# Substitutions in an antibody Fv against a small auxin-up RNA protein

The target was the small auxin-up RNA protein from Pentapetalae.

Target sequence: MPKKVEFEGRKIAPRGHFVVYVGIEMKRFVVPLSFLKNPLFRQLLDKAAEEYGFDNTTRITLPCDEATFHSLIAILSK

Starting Fv, with heavy (H:) and light (L:) chains each numbered sequentially: VH: EVQLVQSGAEVKKPGESLKISCKGSGYTDTSFYIGWVRQMPGKGLEWMGIILLSRGKTRYSPSFQGQVTISADKSITTAYLQWSSLKASDTAMYYCARAENIFFSPFDHWGQGTLVTVSS VL: DIVMTQTPLSSPVTLGQPASISCRSSQSLLNQLEINKLYWLQQRPGQPPRLLIYEASNRASGVPDRFSGSGAGTDFTLKISRVEAEDVGVYYCMQNLNSLVTFGGGTKVEIK

In silico complex, binder last:
Amino acid sequence: MPKKVEFEGRKIAPRGHFVVYVGIEMKRFVVPLSFLKNPLFRQLLDKAAEEYGFDNTTRITLPCDEATFHSLIAILSK
Amino acid sequence: EVQLVQSGAEVKKPGESLKISCKGSGYTDTSFYIGWVRQMPGKGLEWMGIILLSRGKTRYSPSFQGQVTISADKSITTAYLQWSSLKASDTAMYYCARAENIFFSPFDHWGQGTLVTVSS
Amino acid sequence: DIVMTQTPLSSPVTLGQPASISCRSSQSLLNQLEINKLYWLQQRPGQPPRLLIYEASNRASGVPDRFSGSGAGTDFTLKISRVEAEDVGVYYCMQNLNSLVTFGGGTKVEIK
């Protein structure tokens, strides 16, 4: 069984960053904590909680497609 | 100016049903969480459960699972706490509290409380 | 459930003197967003709870600067630098790490 997919998990995000998963392929993104200052990003996390549960201790899956996420990242990264 | 206004005090007998309410005002959407807290006379605070008003999704404390029903009517921004058969041990003050976003928002708005007295 | 242990149970304090309240959790309250999900509430006699401190160290709106929170992980402290008569009441720590909220047992602050 592949170590990278099932057993070892993913790299831990650098300090000041966290991990989100996006789209039907569950693509992994490492984003800076500074994104939490943006109301649109906070709203997306709230929608994630509505859709996937109330648990802050598991992986964060965003209810948006990859194209939408890339657009948001471009806005937040200026 | 978010406000939470709870329904009035109740005096009940064991075995009776009861539904108390927590009505929010001062905002225009229902993407808020309402939690319910019990405080028995002279005791500390106990978490009962939470509801997301917009979707009616609930999560109960294990101690209260199956003991109460938490519900909402998003059209009037109101959450409810309900017993099908009250016990004397349900005598307590009940508070509701609001959070905007469960990840980051504190429970920063609290209702005034509803005193429920259950006695024969 | 995450157990929250508060000390002391009672804190009689002379007006103008400091008070310090400890809260210890059975597991770390630091979430994956590097936020300590620890909150302090004040309950004055006959009143509903009021948020004082959110995320371990941030004062809520309208809370005087004589209130401060500190700590991380499993050990947290609420300090009142100079106790005033209006500070009488019961103080609770509260955790919201995974939306299964639990409270400490409370600390009664009173004037001696």

All structures and binding outcomes described here were predicted by computation rather than measured.

Variant 1. The binder with H:R59I was a weaker predicted hit than the starting design, which remained the running best. In CDR-H2, H:R59 had rested against target F54. The variant could not be placed reliably on the target, perhaps because the short, branched isoleucine lacked arginine's reach.

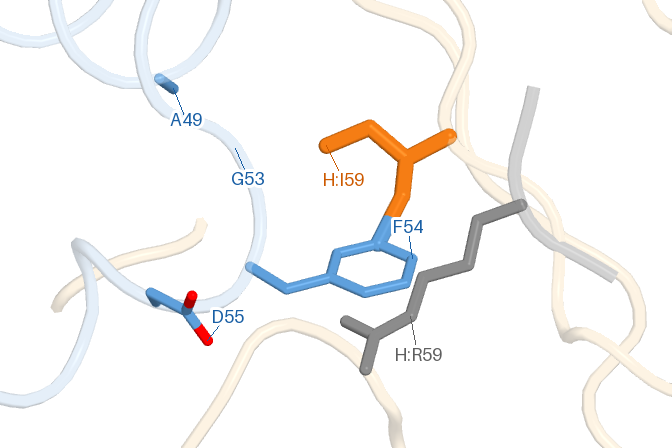
H:R59I is shown with the old side chain in gray, the new one in orange, and target A49, G53, F54 and D55 in blue. Each close-up shows one of several predicted models, with close polar atoms joined by dashes; the text follows the consensus of the predictions, so the two can differ.

Variant 2. Versus the running best, H:N101I/L:Q32N was predicted to bind worse. H:N101 had touched target D46, while L:Q32 had hydrogen-bonded to the backbone of target T58 and contacted target I60. No dependable binding geometry emerged. Either placing a hydrocarbon beside an acid or shortening the glutamine could have been responsible.

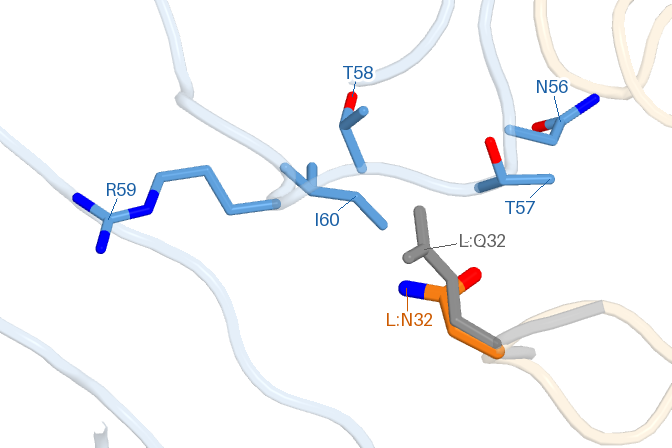
L:Q32N is shown near target T57, T58 and I60, with the variant laid onto the earlier pose.

Variant 3. Modeling suggested that, with L:N96H, the binder retained its affinity for the target. Neither asparagine nor histidine made a persistent target contact from this CDR-L3 position, which probably explained the tolerance. The substitution was not kept.

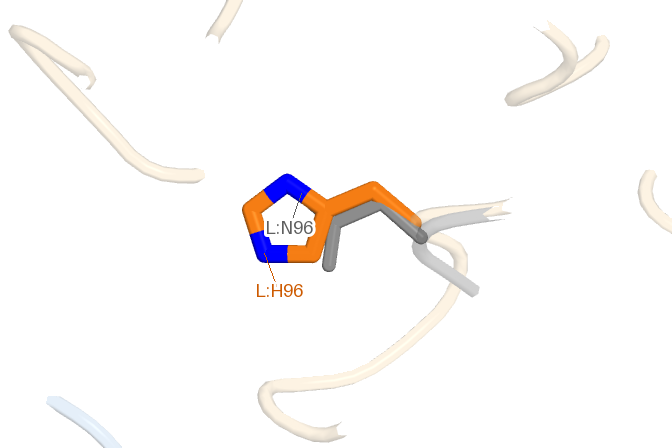
L:N96H is shown with the old binder laid onto the new pose and no target residue close enough to draw.

Variant 4. The binder with H:R55H was a weaker predicted hit than the running best. H:R55, in CDR-H2, had only grazed target E50, and the variant's placement was uncertain. So slight a contact explained little, although the mostly neutral histidine may have forfeited attraction to this acidic region.

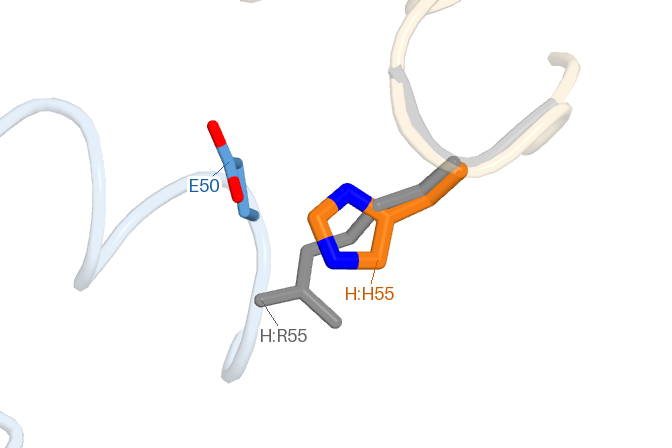
H:R55H is shown beside target E50, with the variant superimposed on the earlier pose.

Variant 5. Versus the running best, L:L33F was predicted to bind better. The CDR-L1 leucine had lain against target F18, L36 and I60. Phenylalanine kept these partners and reached target L33, while H:F103 gained contact with target T57. The larger ring plausibly covered the hydrophobic patch more fully. This variant became the running best.

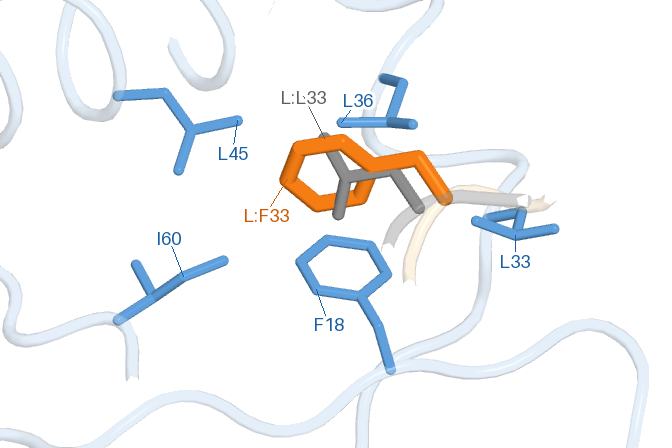
L:L33F is shown among target F18, L33, L36, L45 and I60.

Variant 6. Modeling suggested that, with H:Y33M, the binder lost affinity. In the running best, this CDR-H1 tyrosine contacted target F54 and hydrogen-bonded to the backbone of target A49. Methionine, lacking the hydroxyl, kept only the former contact. The salt bridge from H:R55 to target E51 also disappeared, as did packing of H:L52 against target E50 and H:F104 against target L45. Tyrosine may therefore have steadied the neighboring loops.

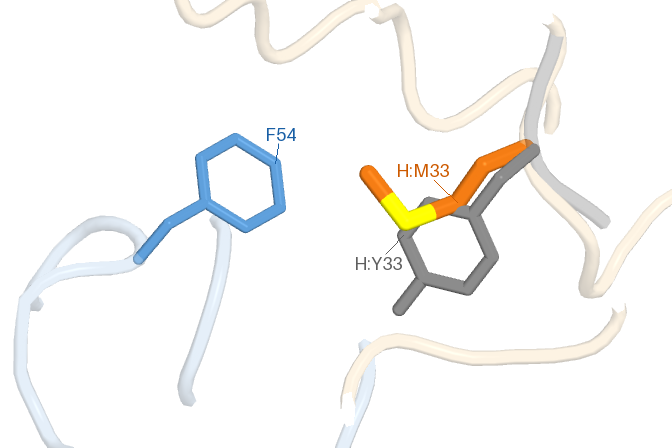
H:Y33M is shown beside target F54, with the old binder laid onto the new pose.

Variant 7. The binder with L:N98L was predicted to be comparable to the running best. The CDR-L3 asparagine had brushed target T57 and T58, whereas leucine settled against the latter. Extra packing on this polar loop apparently offered little, and the substitution was not kept.

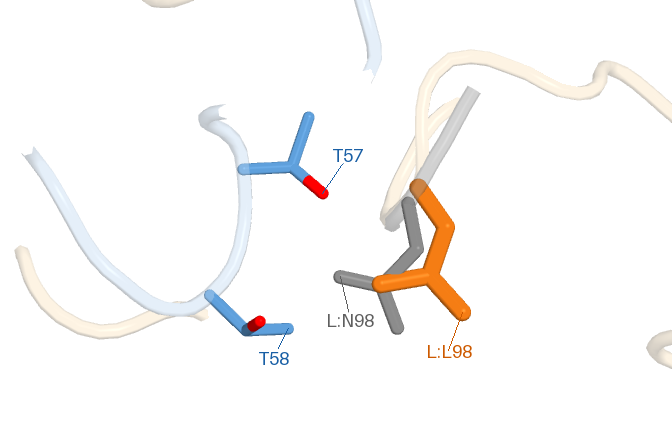
L:N98L is shown beside target T57 and T58.

Variant 8. Versus the running best, L:E34T was predicted to bind far worse. The CDR-L1 glutamate had hydrogen-bonded to the backbone of target G16 and leaned against target L33. The variant gave no reliable model of the complex, but threonine was probably too short to preserve that arrangement.

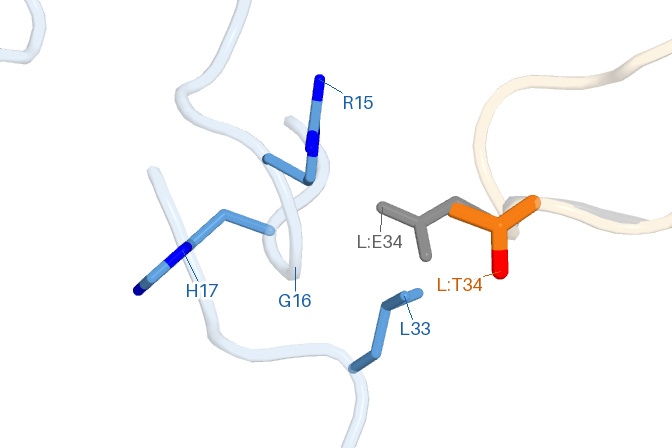
L:E34T is shown near target R15, G16, H17 and L33, with the variant laid onto the earlier pose.

Variant 9. Modeling suggested that, with L:F33I, the binder lost affinity. Isoleucine still touched target F18 and L36 but no longer target L33 or I60, and H:F103 lost contact with target T57. Hydrophobicity alone seemed insufficient without the breadth of the ring.

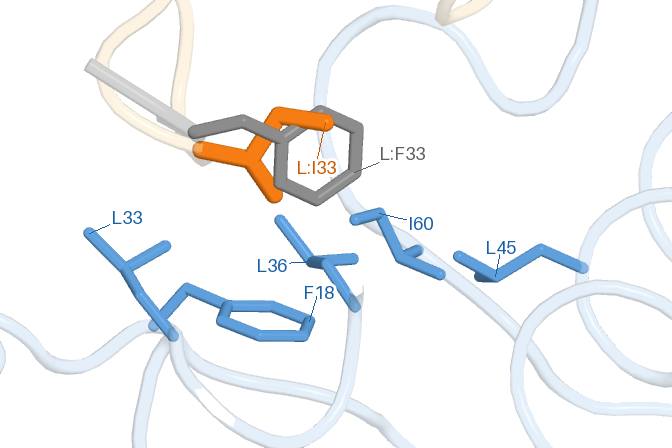
L:F33I is shown among target F18, L33, L36, L45 and I60.

Variant 10. The binder with H:K57R/L:S99G was a stronger predicted hit than the running best. Both original residues had contacted target F54. In CDR-H2, arginine kept that contact, reached target G53 and hydrogen-bonded to the backbone of target E51, a role suited to its guanidinium group. In CDR-L3, glycine made no lasting contact, but neighboring L:N98 gained a backbone hydrogen bond to target T57. Neither substitution could be credited alone, and both were carried forward.

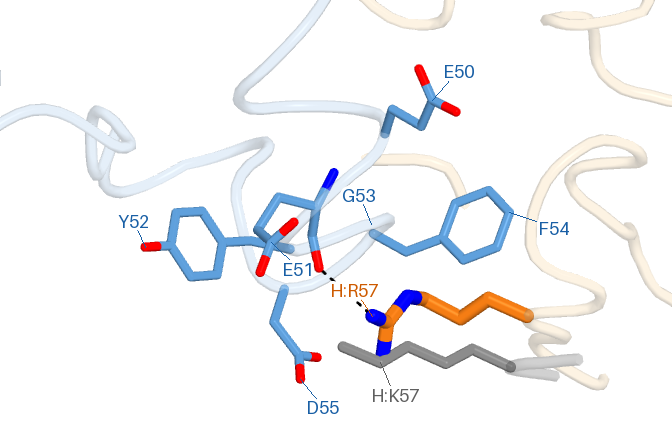
H:K57R is shown along target residues E50 to D55.

Variant 11. Versus the running best, H:L52E was predicted to bind worse. The CDR-H2 leucine had rested on target E50, whereas glutamate contacted target F54, possibly displaced by charge repulsion. H:S54 and H:R55 also lost target E50, and H:F103 lost target T57. A new hydrogen bond from H:R59 to the backbone of target F54 apparently did not compensate.

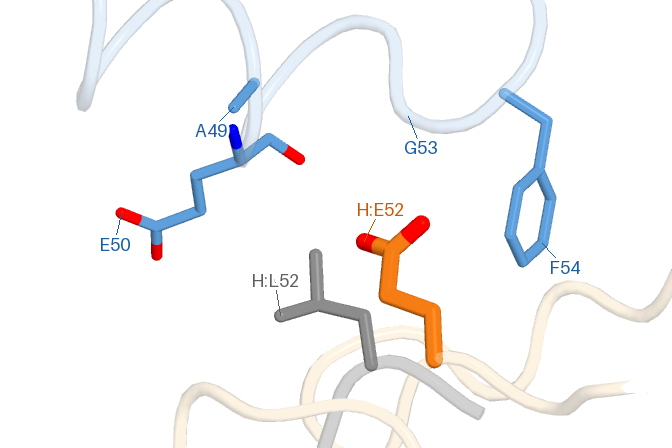
H:L52E is shown near target A49, E50, G53 and F54.

Variant 12. Modeling suggested that, with H:R57W, the binder lost affinity. Tryptophan lay across target E51, Y52 and G53 but gave up arginine's backbone hydrogen bond and its contact with target F54. H:R55 also separated from target E50. Aromatic bulk seemed a poor replacement for a flexible hydrogen-bond donor.

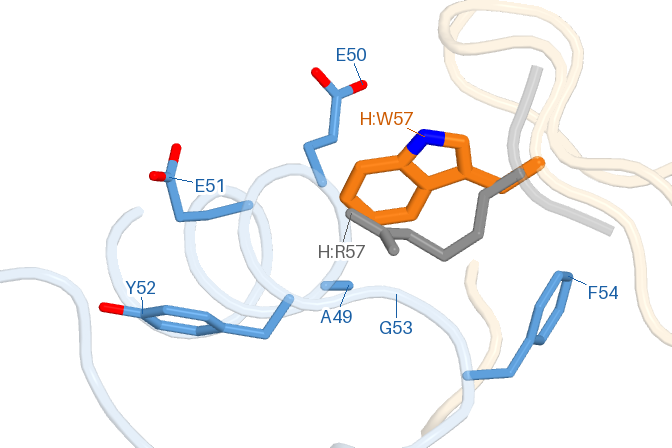
H:R57W is shown along target residues A49 to F54.

Variant 13. The binder with H:R57V was a far weaker predicted hit than the running best. Valine touched target A49, E50 and F54, but its side chain could not hydrogen-bond to the backbone of target E51. H:F104 also lost target R42. These losses apparently outweighed the packing and hydrogen bond that L:Q32 gained at target T58.

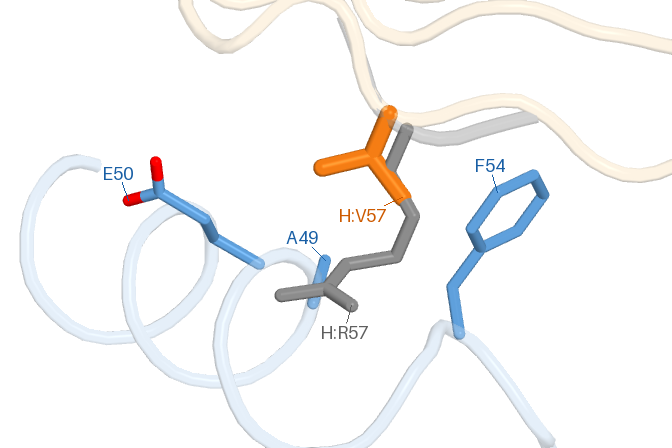
H:R57V is shown near target A49, E50 and F54, with the old binder laid onto the new pose.

Variant 14. Versus the running best, which now carried H:K57R/L:S99G, L:F33I was predicted to bind far worse. Isoleucine kept target F18, L33 and L36 but again missed target I60. Reaching that residue may have mattered, although the contacts did not explain why the penalty exceeded that in variant 9.

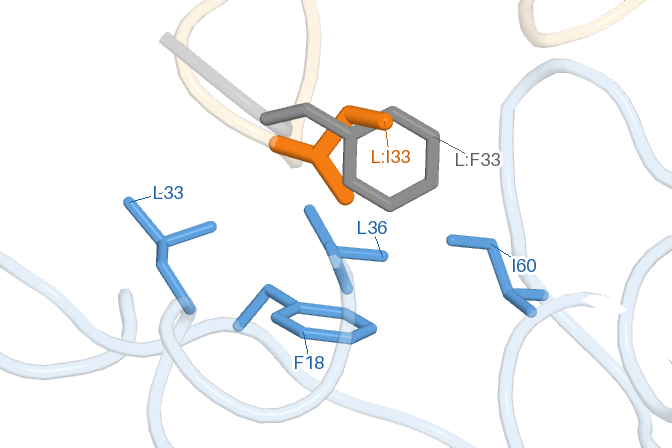
L:F33I is shown among target F18, L33, L36 and I60.

Variant 15. Modeling suggested that, with H:N101S, the binder gained affinity. Both asparagine and serine hydrogen-bonded to target D46 from CDR-H3. With serine, H:F104 also reached target D46 and L:F33 reached target L45, suggesting that the smaller residue allowed a closer fit. Although H:S54 and H:R55 lost target E50, and L:N98 lost its bond to target T57, this variant became the running best.

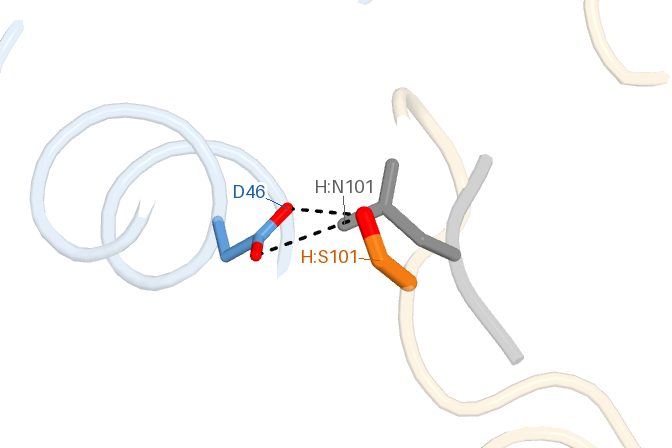
H:N101S is shown beside target D46.

Variant 16. The binder with H:S101D was a far weaker predicted hit than the running best. Aspartate replaced the hydrogen bond to target D46 with a like charge at close range, making repulsion the likely cause. The contacts newly gained by H:F104 and L:F33 vanished, although H:R55 now touched target E50 and L:Q32 touched target I60.

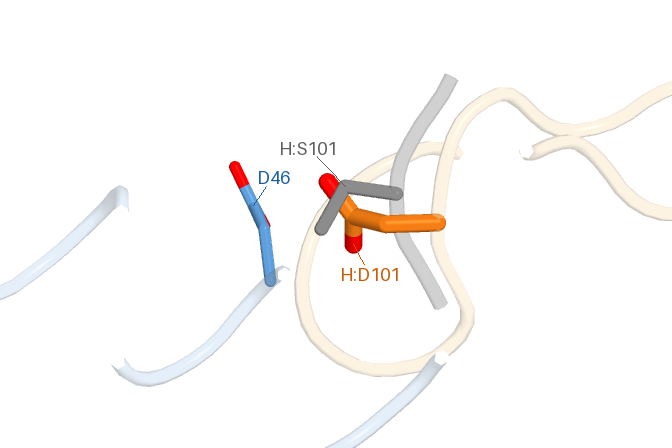
H:S101D is shown beside target D46.

Variant 17. Versus the running best, L:A60F was predicted to bind about equally well. Neither residue consistently engaged the target from this CDR-L2 position, so the added ring presumably had no target surface to cover. Alanine was retained.

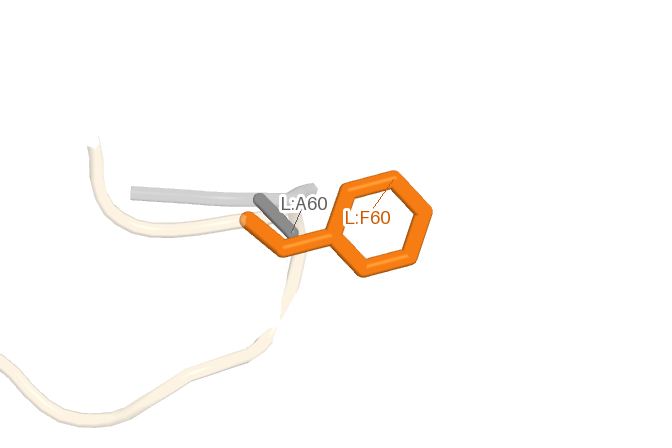
L:A60F is shown with no target residue close enough to draw.

Variant 18. Modeling suggested that, with H:S31K, the binder retained its affinity. Serine and lysine alike only skimmed target E50 from CDR-H1. An opposite charge apparently added little without a close pairing, and the substitution was not kept.

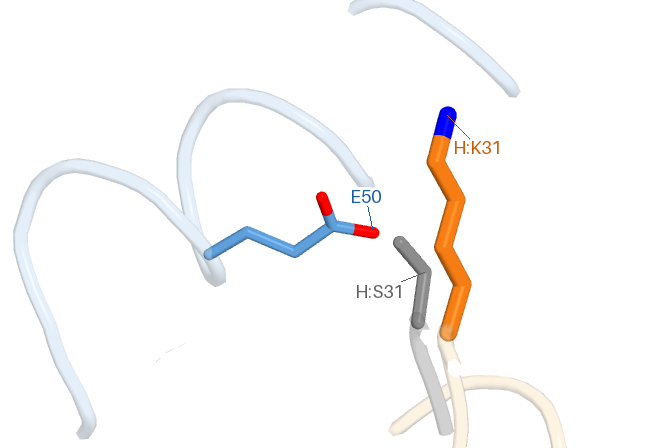
H:S31K is shown beside target E50.

The best design overall was variant 15, which carried H:K57R/H:N101S/L:L33F/L:S99G. It was predicted to bind far better than the starting design, and its interface was modeled with moderate confidence.

Final sequence: VH: EVQLVQSGAEVKKPGESLKISCKGSGYTDTSFYIGWVRQMPGKGLEWMGIILLSRGRTRYSPSFQGQVTISADKSITTAYLQWSSLKASDTAMYYCARAESIFFSPFDHWGQGTLVTVSS VL: DIVMTQTPLSSPVTLGQPASISCRSSQSLLNQFEINKLYWLQQRPGQPPRLLIYEASNRASGVPDRFSGSGAGTDFTLKISRVEAEDVGVYYCMQNLNGLVTFGGGTKVEIK

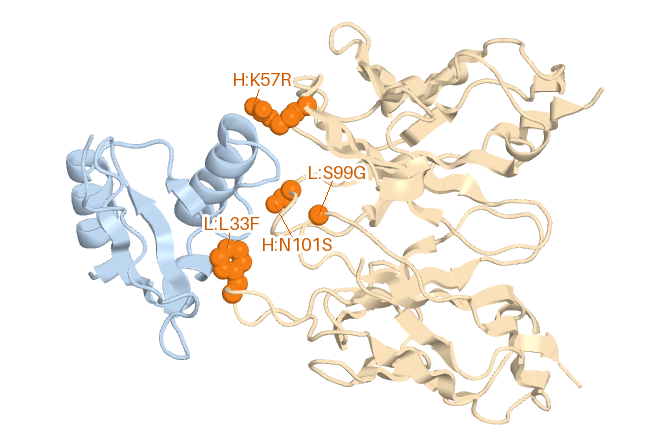
The final complex is shown with the target in pale blue, the binder in pale orange, and side chains differing from the start as orange spheres.

The predictions favored a binder that covered the target's hydrophobic residues with broad side chains. At L:33, phenylalanine was preferred to leucine or isoleucine and spanned target F18, L33, L36, L45 and I60. H:F103 and H:F104, which were never varied, extended the packing around target L45. H:Y33, H:I50, H:R57 and H:R59 gathered around target F54.

Among polar contacts, the predictions favored a small, neutral hydrogen-bond donor at H:101 for target D46, arginine at H:57 for the backbone of target E51, and glutamate at L:34 for the backbone of target G16. They also favored arginine at H:55, which formed a salt bridge with target E51. They disfavored acids at H:52 and H:101, which faced target E50 and D46, as well as removing the tyrosine at H:33 or placing short, branched residues at H:57, H:59, L:33 or L:34. Added bulk or charge at positions with little target contact brought no predicted benefit.